# Fitting a nanobody to the bacterial UPF0310 protein SNE_A15580

This site on SNE_A15580 poses a mixed chemical problem. A loop displays a leucine and a phenylalanine side by side, with acidic and basic residues nearby, so a binder has to cover greasy side chains without stranding charges away from water. All structures and binding outcomes here are computed, and none has been measured at the bench.

Target sequence: MRYWLGVVSKEHVQKGMEGGFAQVCHGKKGPLMKMVTGDGFVYYSPRVSLFGKDLCKCFTAIGTIKTGKVYQVEMTPDFHPYRIDIDYFPSQDVPIADLMDQLELTQHKSWGMQLRRGLIEICPEDFSTISKAMQL

Starting nanobody: EVQLVESGGGLVQPGGSLRLSCAASDYTFRYYGIGWYRQAPGKGREFVAAILLDGGTRYADSVKGRFTISRDNSKNTVYLQMNSLRAEDTAVYYCAALLESEDEPAYWGQGTQVTVSS

In silico complex, binder last:
Amino acid sequence: MRYWLGVVSKEHVQKGMEGGFAQVCHGKKGPLMKMVTGDGFVYYSPRVSLFGKDLCKCFTAIGTIKTGKVYQVEMTPDFHPYRIDIDYFPSQDVPIADLMDQLELTQHKSWGMQLRRGLIEICPEDFSTISKAMQL
Amino acid sequence: EVQLVESGGGLVQPGGSLRLSCAASDYTFRYYGIGWYRQAPGKGREFVAAILLDGGTRYADSVKGRFTISRDNSKNTVYLQMNSLRAEDTAVYYCAALLESEDEPAYWGQGTQVTVSS
Repeated sequence: MRYWLGVVSKEHVQKGMEGGFAQVCHGKKGPLMKMVTGDGFVYYSPRVSLFGKDLCKCFTAIGTIKTGKVYQVEMTPDFHPYRIDIDYFPSQDVPIADLMDQLELTQHKSWGMQLRRGLIEICPEDFSTISKAMQL
Repeated sequence: EVQLVESGGGLVQPGGSLRLSCAASDYTFRYYGIGWYRQAPGKGREFVAAILLDGGTRYADSVKGRFTISRDNSKNTVYLQMNSLRAEDTAVYYCAALLESEDEPAYWGQGTQVTVSS
């Protein structure tokens, strides 16, 4: 079982929760192809919206990979992103700052650069820590 | 890596118009939101306008109704049409590229000067 941390704006997370899907790395296929049914998935959001003023810096959604099937949608004629379906749990946002001393992820000096990749794998212990903090 | 080059700046009278262009490197342009920022002398950079991959646009209140942002993916270019220009629009205008996973723009152009003066 693997555990994934996706990084998108909170506005984007909310759309994914409403639709029951995840879309990461501006809709690329490759990042999603590594995921299998039952893998853990958590979102982190640096901002509320892209180019907006408001920072978020919270974990904003958590769930499991539902089917493991990657599929493509047409959002516009020029934008055809890839998605994967998620069973989202009810949760509360948690600032990453509250977990800074508890996560293996945040002990690396370059952890901010890792988040800029848009999708990273995290250890089972970090996923458990985030899950508990988000009221699961 | 994205390289951004602004053009179209210049001297214009109040009430005039300018069209700025931001040309980007071909291979990565389509994955970024593109925004315009400006910096007046002695001030910090401020947000002006942005266009997202899905065609959504955002504007600062100070330019809403006067400025229009657009994107031509076939030319890897974002345009800022600036109408009804005022003295307070005088600044260096920068384009910037931002991913959803970033907390601040990763790539900036070198800027183009816009001067609104009689």

Numbering is sequential along each chain, with no antibody scheme. Swaps are always in the nanobody, and target residues are labelled as such. Each mutant is built on the best design so far, called the baseline.

## Around target Phe51 and into CDR3

Carrying p.Gly35Ile + p.Ala50Phe, the modelled complex appears less stable than the baseline. Ala50 in CDR2 originally rests against target Phe51, which Gly35 in CDR1 just grazes. The mutant has no reliable pose, but enlarging both residues plausibly takes away the space that ring occupies.

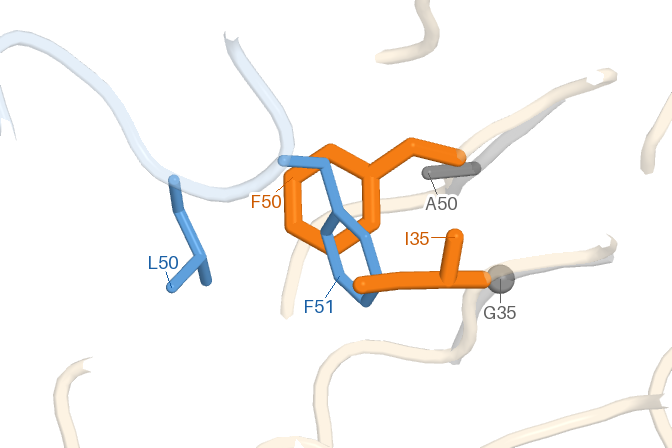
p.Gly35Ile + p.Ala50Phe are laid onto the earlier pose, with old side chains gray, new ones orange, and target Leu50 and Phe51 blue. Only one of the repeated predictions is pictured each time, with dashes for its possible hydrogen bonds; the text follows the consensus of the predictions, so the two can differ.

Next is p.Gly35Met + p.Arg58Asn, which weakens predicted affinity. Arg58 in CDR2 starts with a salt bridge to target Glu11 and hydrogen bonds to target Ser49 and the target Leu50 backbone. The mutant cannot be placed with confidence. Asparagine may be too short to replace those bonds, and methionine may crowd target Phe51.

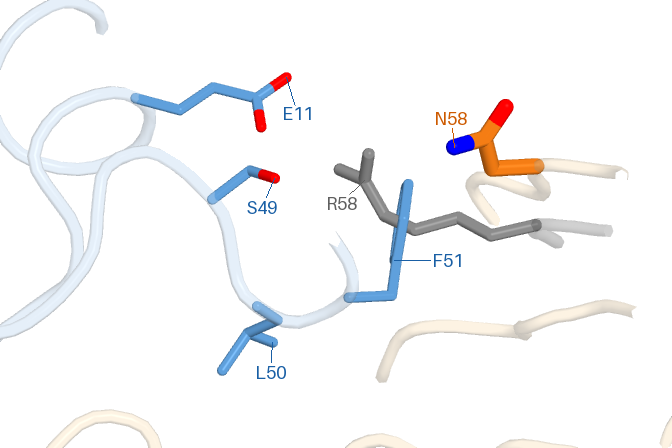
p.Arg58Asn is shown with target Glu11, Ser49, Leu50 and Phe51.

The pair p.Ala96Val + p.Ser101Gly is predicted to be detrimental to binding. In the baseline's CDR3, Ala96 brushes target Phe51, while Ser101 lies against target Val7 and Arg116 and hydrogen-bonds to the latter's backbone. The new contacts are uncertain, though valine adds bulk near the ring and glycine could loosen the loop.

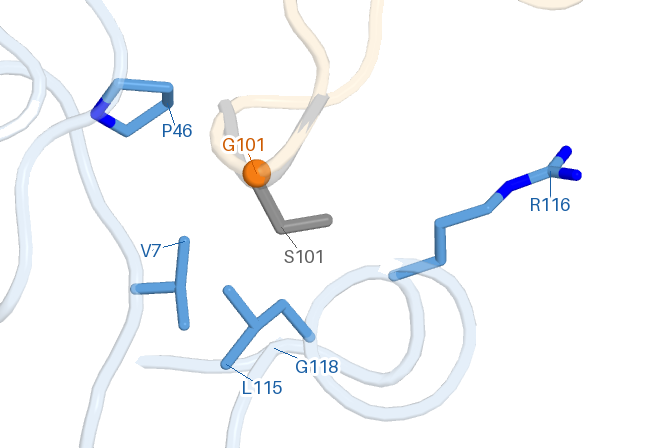
p.Ser101Gly is shown with target Val7, Arg116 and their neighbours.

Computed against the baseline, p.Leu98Ala + p.Leu99Ser comes out strongly positive for binding. In CDR3, Ala98 still contacts target Leu50 and Phe51, while Ser99 only skims the target His26 that Leu99 leaned on. Elsewhere, Asn73 gains contact with target Asp78 and Glu100 with target His12, as Leu53 leaves target His26. Trimming the leucines may let the nanobody settle differently, although neither swap can be credited alone. Both are carried forward.

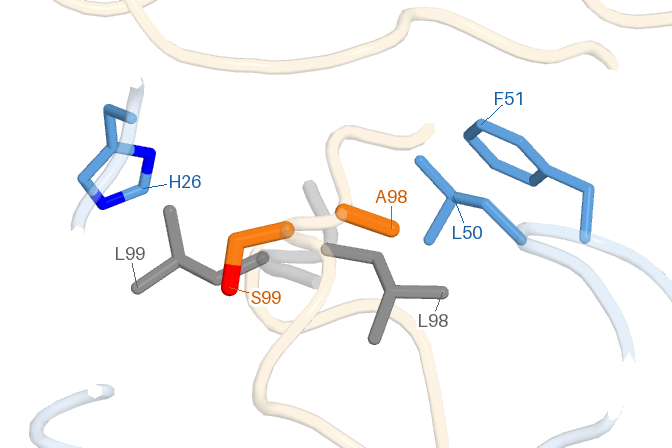
p.Leu98Ala + p.Leu99Ser are shown with target His26, Leu50 and Phe51.

## The CDR loops and the target's basic side chains

With p.Arg58Lys + p.Asp103Glu, the modelled complex appears about as stable as the baseline. Lys58 keeps the bond to the target Leu50 backbone and trades the one to target Ser49 for a salt bridge with target Glu11. Glu103 in CDR3 retains a backbone hydrogen bond to target Arg47, reaches target Pro46 and Leu55, and pairs with target Lys57. The added contacts bring no clear gain, so the baseline stays.

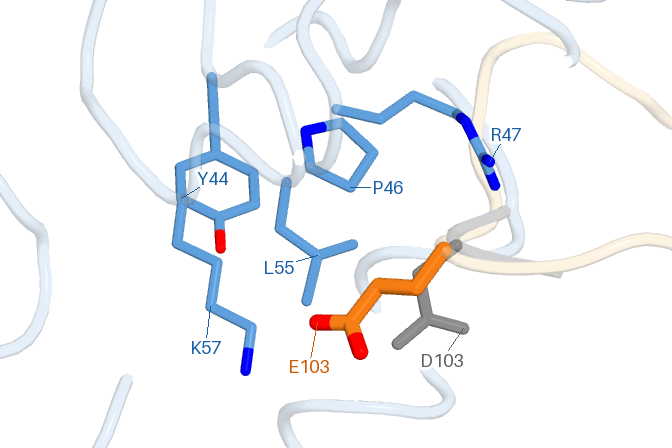
p.Asp103Glu is shown with target Pro46, Arg47, Leu55 and Lys57.

As for p.Gly33Trp + p.Glu102Leu, it sharply weakens predicted affinity. Gly33 in CDR1 sits at the edge of target Leu50 and Phe51, and Glu102 in CDR3 lies against target Arg116. No dependable pose emerges. An indole replacing a hydrogen could well obstruct the target loop, but this pair does not isolate that effect.

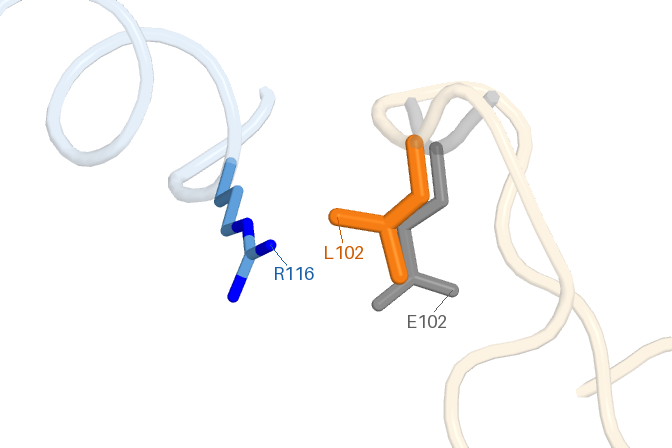
p.Glu102Leu is shown beside target Arg116.

Relative to the baseline, p.Tyr32Asn + p.Ser99Arg is expected to be neutral for binding. Asn32 in CDR1 gives up most of the tyrosine's contact with target His26, and Arg99 only grazes target Leu50 and Arg116. Tyr31 also loses hold of target His26, while Glu100 exchanges a hydrogen bond to the target Ser9 backbone for one to target His12. These shifts may offset each other, and neither swap is kept.

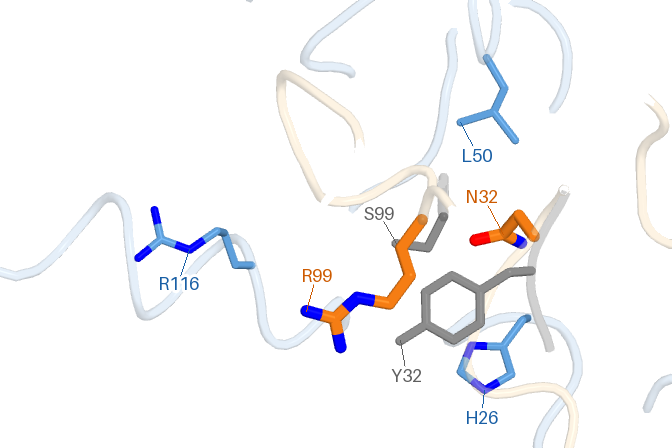
p.Tyr32Asn + p.Ser99Arg are shown with target His26, Leu50 and Arg116.

For p.Tyr27Phe + p.Ala98Phe, the computed outcome is strongly negative. Tyr27 in CDR1 has no steady partner in the baseline, whereas Ala98 sits directly against target Leu50 and Phe51. The mutant's placement is unresolved, but a rigid ring at position 98 plausibly overfills that space.

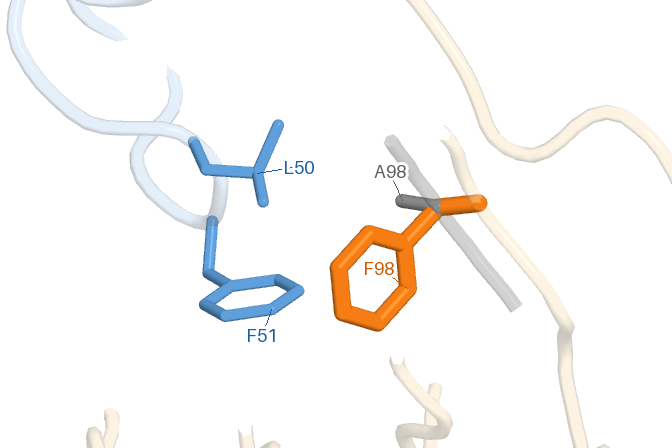
p.Ala98Phe is shown with target Leu50 and Phe51.

Carrying p.Tyr27Lys + p.Glu102Asp, the predicted complex looks about as stable as the baseline, which is retained. Position 27 still makes no lasting contact. The shorter Asp102 only brushes target Pro46, Arg47 and Arg116, suggesting that glutamate's closer contact with target Arg116 is dispensable.

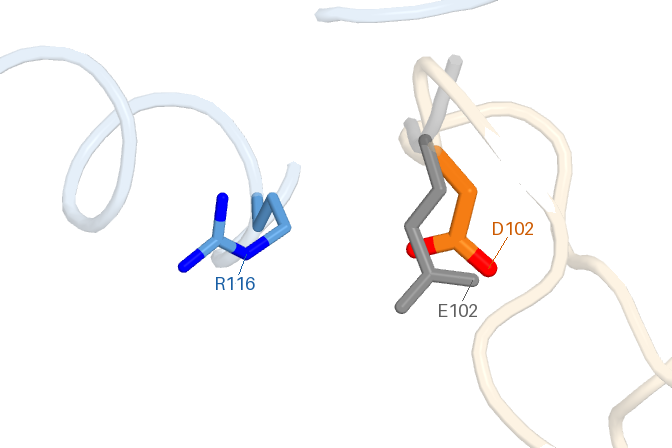
p.Glu102Asp is shown beside target Arg116.

Turning to p.Ala96Ile + p.Asp103Glu, predicted affinity falls steeply. Ile96, like alanine, scarcely meets target Phe51, and Glu103 keeps its backbone bond to target Arg47 while touching target Pro46 and Lys57. However, framework Tyr37 loses target Phe51, and Arg58 loses its bond to the target Leu50 backbone. Since Glu103 was tolerated in another pairing, a reasonable inference is that the branched isoleucine disturbs how the target loop sits.

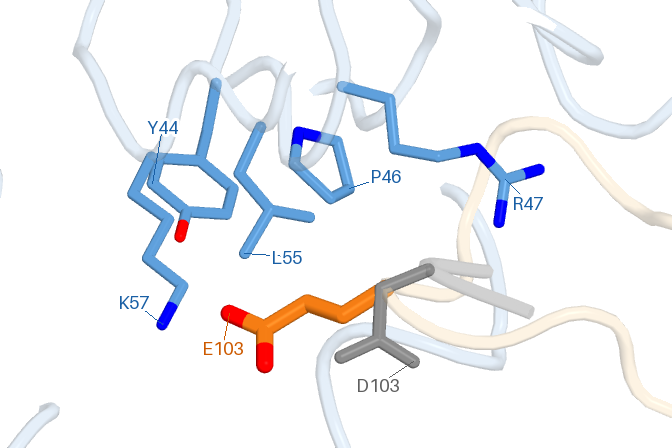
p.Asp103Glu is shown with target Tyr44, Pro46, Arg47, Leu55 and Lys57.

The combination p.Glu100Trp + p.Ser101Pro is predicted to be highly detrimental. Glu100 in CDR3 normally fits against target Val8 and His12 and hydrogen-bonds to both the side chain and backbone of target Ser9. Ser101 bonds to the target Arg116 backbone. There is no trustworthy new pose, but tryptophan cannot accept hydrogen bonds as a carboxylate does, and proline removes a hydroxyl while constraining the loop.

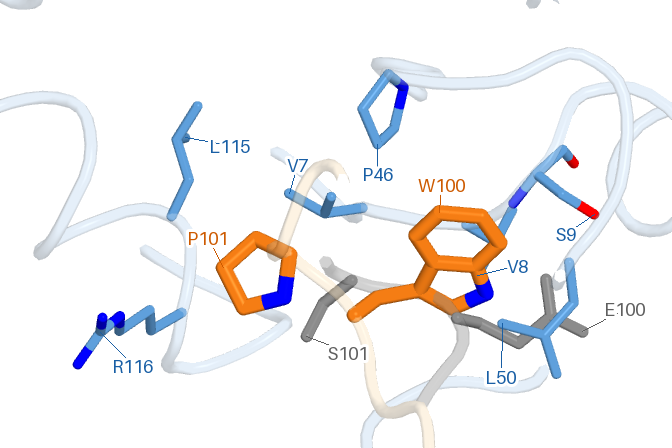
p.Glu100Trp + p.Ser101Pro are shown with target Val7, Val8, Ser9 and Arg116.

## CDR2 position 58 and the middle of CDR3

Computed against the baseline, p.Ala50His + p.Arg58His is strongly negative for binding. The mutant finds no convincing pose. Histidine may be too large for alanine's place against target Phe51. At position 58 it is shorter than arginine and mostly uncharged, so the bonds to target Ser49 and Leu50 may be out of reach.

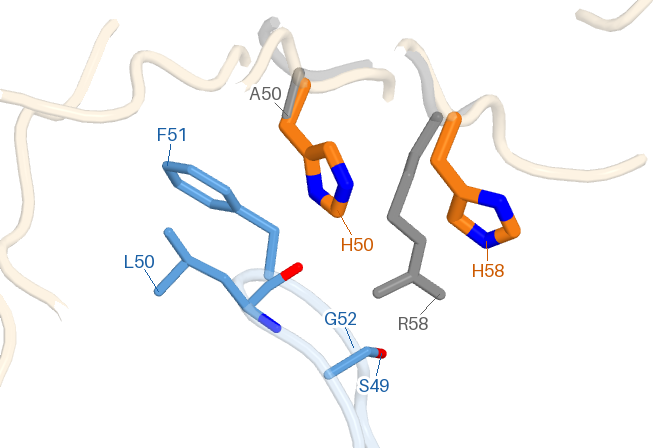
p.Ala50His + p.Arg58His are laid onto the earlier pose beside target Ser49, Leu50, Phe51 and Gly52.

With p.Arg58Lys + p.Ala98Asp, the modelled complex appears more stable than the baseline. Lys58 preserves arginine's hydrogen bonds to target Ser49 and Leu50. Asp98 keeps alanine's packing and adds a salt bridge to target Arg47 and a hydrogen bond to the target Phe51 backbone, although Asp103 loses its backbone bond to target Arg47. A compact carboxylate seems to suit the polar groups bordering this greasy spot, but it is never tested alone. Both swaps enter the baseline.

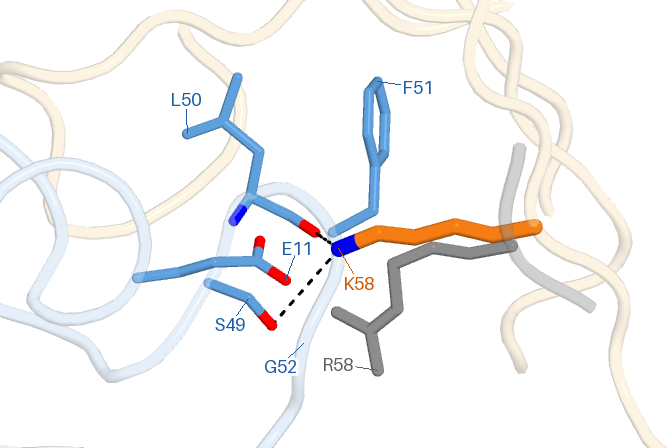
p.Arg58Lys is shown with target Glu11, Ser49, Leu50 and their neighbours.

Next, p.Ser101Glu + p.Glu102Leu improves predicted affinity. Glu101 loses serine's hydrogen bond but stays against target Val7 and Arg116 and extends to target Gly118. Leu102 keeps the backbone bond that Glu102 now makes to target Arg47 and adds contact with target Arg116, perhaps along its aliphatic stem. Broader packing may explain the gain, and both swaps are carried forward. Leucine's presence here also points toward Trp33 as the problem in their earlier pairing.

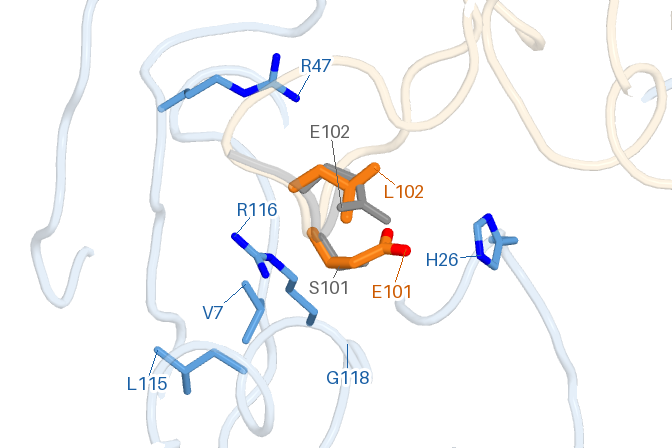
p.Ser101Glu + p.Glu102Leu are shown with target Val7, Arg47, Arg116 and Gly118.

Relative to this baseline, p.Lys58Leu + p.Asp98Met is expected to be very detrimental. Both new side chains touch target Phe51, and Met98 also meets target Arg47 and Leu50. Gone are the salt bridges to target Glu11 and Arg47, both positions' hydrogen bonds to the target backbone, and Ser99's backbone bond to target Arg47. Hydrophobic contact apparently cannot replace this polar network.

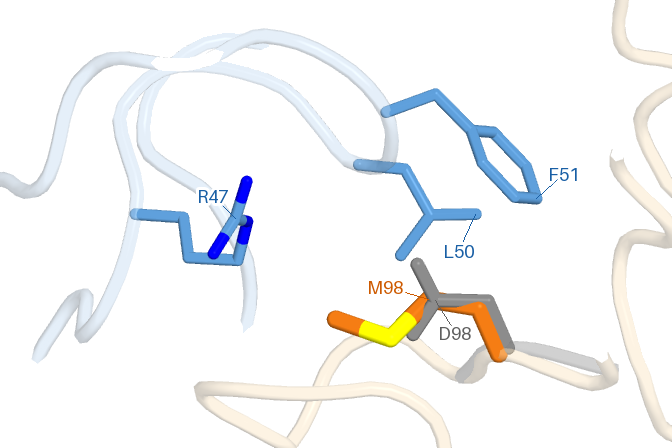
p.Asp98Met is shown with target Arg47, Leu50 and Phe51.

For p.Asp98Gly + p.Glu104Asp, the computed outcome is negative. Gly98 hardly reaches target Leu50 and Phe51 and loses aspartate's polar bonds. Further along CDR3, Asp104 forms a salt bridge with target Arg47, which Glu104 only grazed. That arginine gains a bond to the Asp103 backbone but loses those to Ser99 and Leu102. Supplying the charge from another position seems an incomplete substitute.

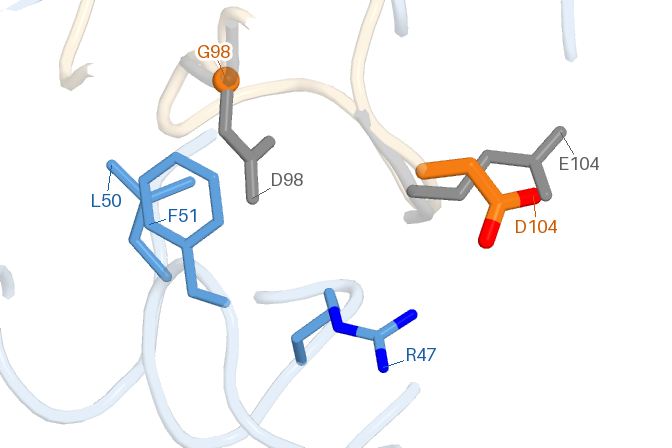
p.Asp98Gly + p.Glu104Asp are shown with target Arg47, Leu50 and Phe51.

Carrying p.Lys58Asp + p.Glu101Asp, the modelled complex appears far less stable than the baseline. No reliable pose is available, so the explanation rests on the old contacts. Asp58 would put a negative charge where lysine paired with target Glu11, and Asp101 may fall short of glutamate's reach across target Val7, Arg116 and Gly118.

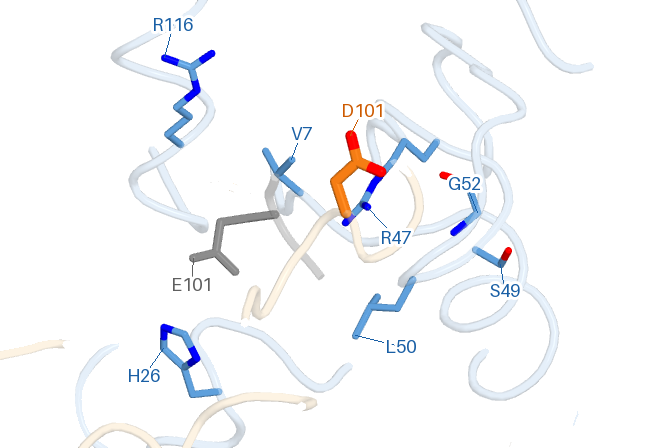
p.Glu101Asp is laid onto the earlier pose near target Val7, His26, Arg47 and Arg116.

## The interface as a whole

The best design carries p.Arg58Lys + p.Leu98Asp + p.Leu99Ser + p.Ser101Glu + p.Glu102Leu. It is predicted to bind far better than the starting nanobody, with a confidently modelled interface.

Final sequence: EVQLVESGGGLVQPGGSLRLSCAASDYTFRYYGIGWYRQAPGKGREFVAAILLDGGTKYADSVKGRFTISRDNSKNTVYLQMNSLRAEDTAVYYCAADSEELDEPAYWGQGTQVTVSS

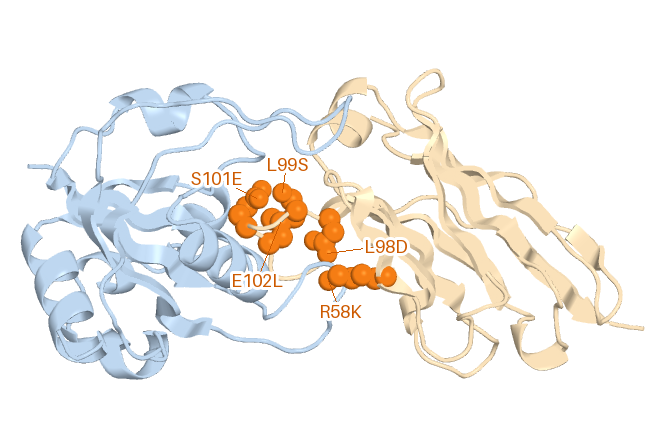
The final complex is shown with the target pale blue, the nanobody pale orange, and side chains that differ from the start as orange spheres.

The predictions favor a roomy hydrophobic cradle for target Leu50 and Phe51, with nanobody Tyr37, Phe47, Ala50 and Leu52 surrounding the ring. Positions 33, 35, 50 and 96 seem best left small, since every mutant enlarging one fares worse, though always alongside another swap.

Around that cradle, they favor a long, positive side chain at 58 for target Glu11 and the target Leu50 backbone, and a compact acid at 98 for target Arg47 and the target Phe51 backbone. The preferred CDR3 continues with Ser99 bonding through its backbone to target Arg47, Glu100 bonding to target Ser9, and Glu101 and Leu102 lying against target Arg116. In CDR1, Tyr31 and Tyr32 cover target His26, though that contact looks more negotiable.

The modelling argues against bulk at 98, losing the positive charge at 58, and trading well-placed polar bonds for extra hydrophobic surface.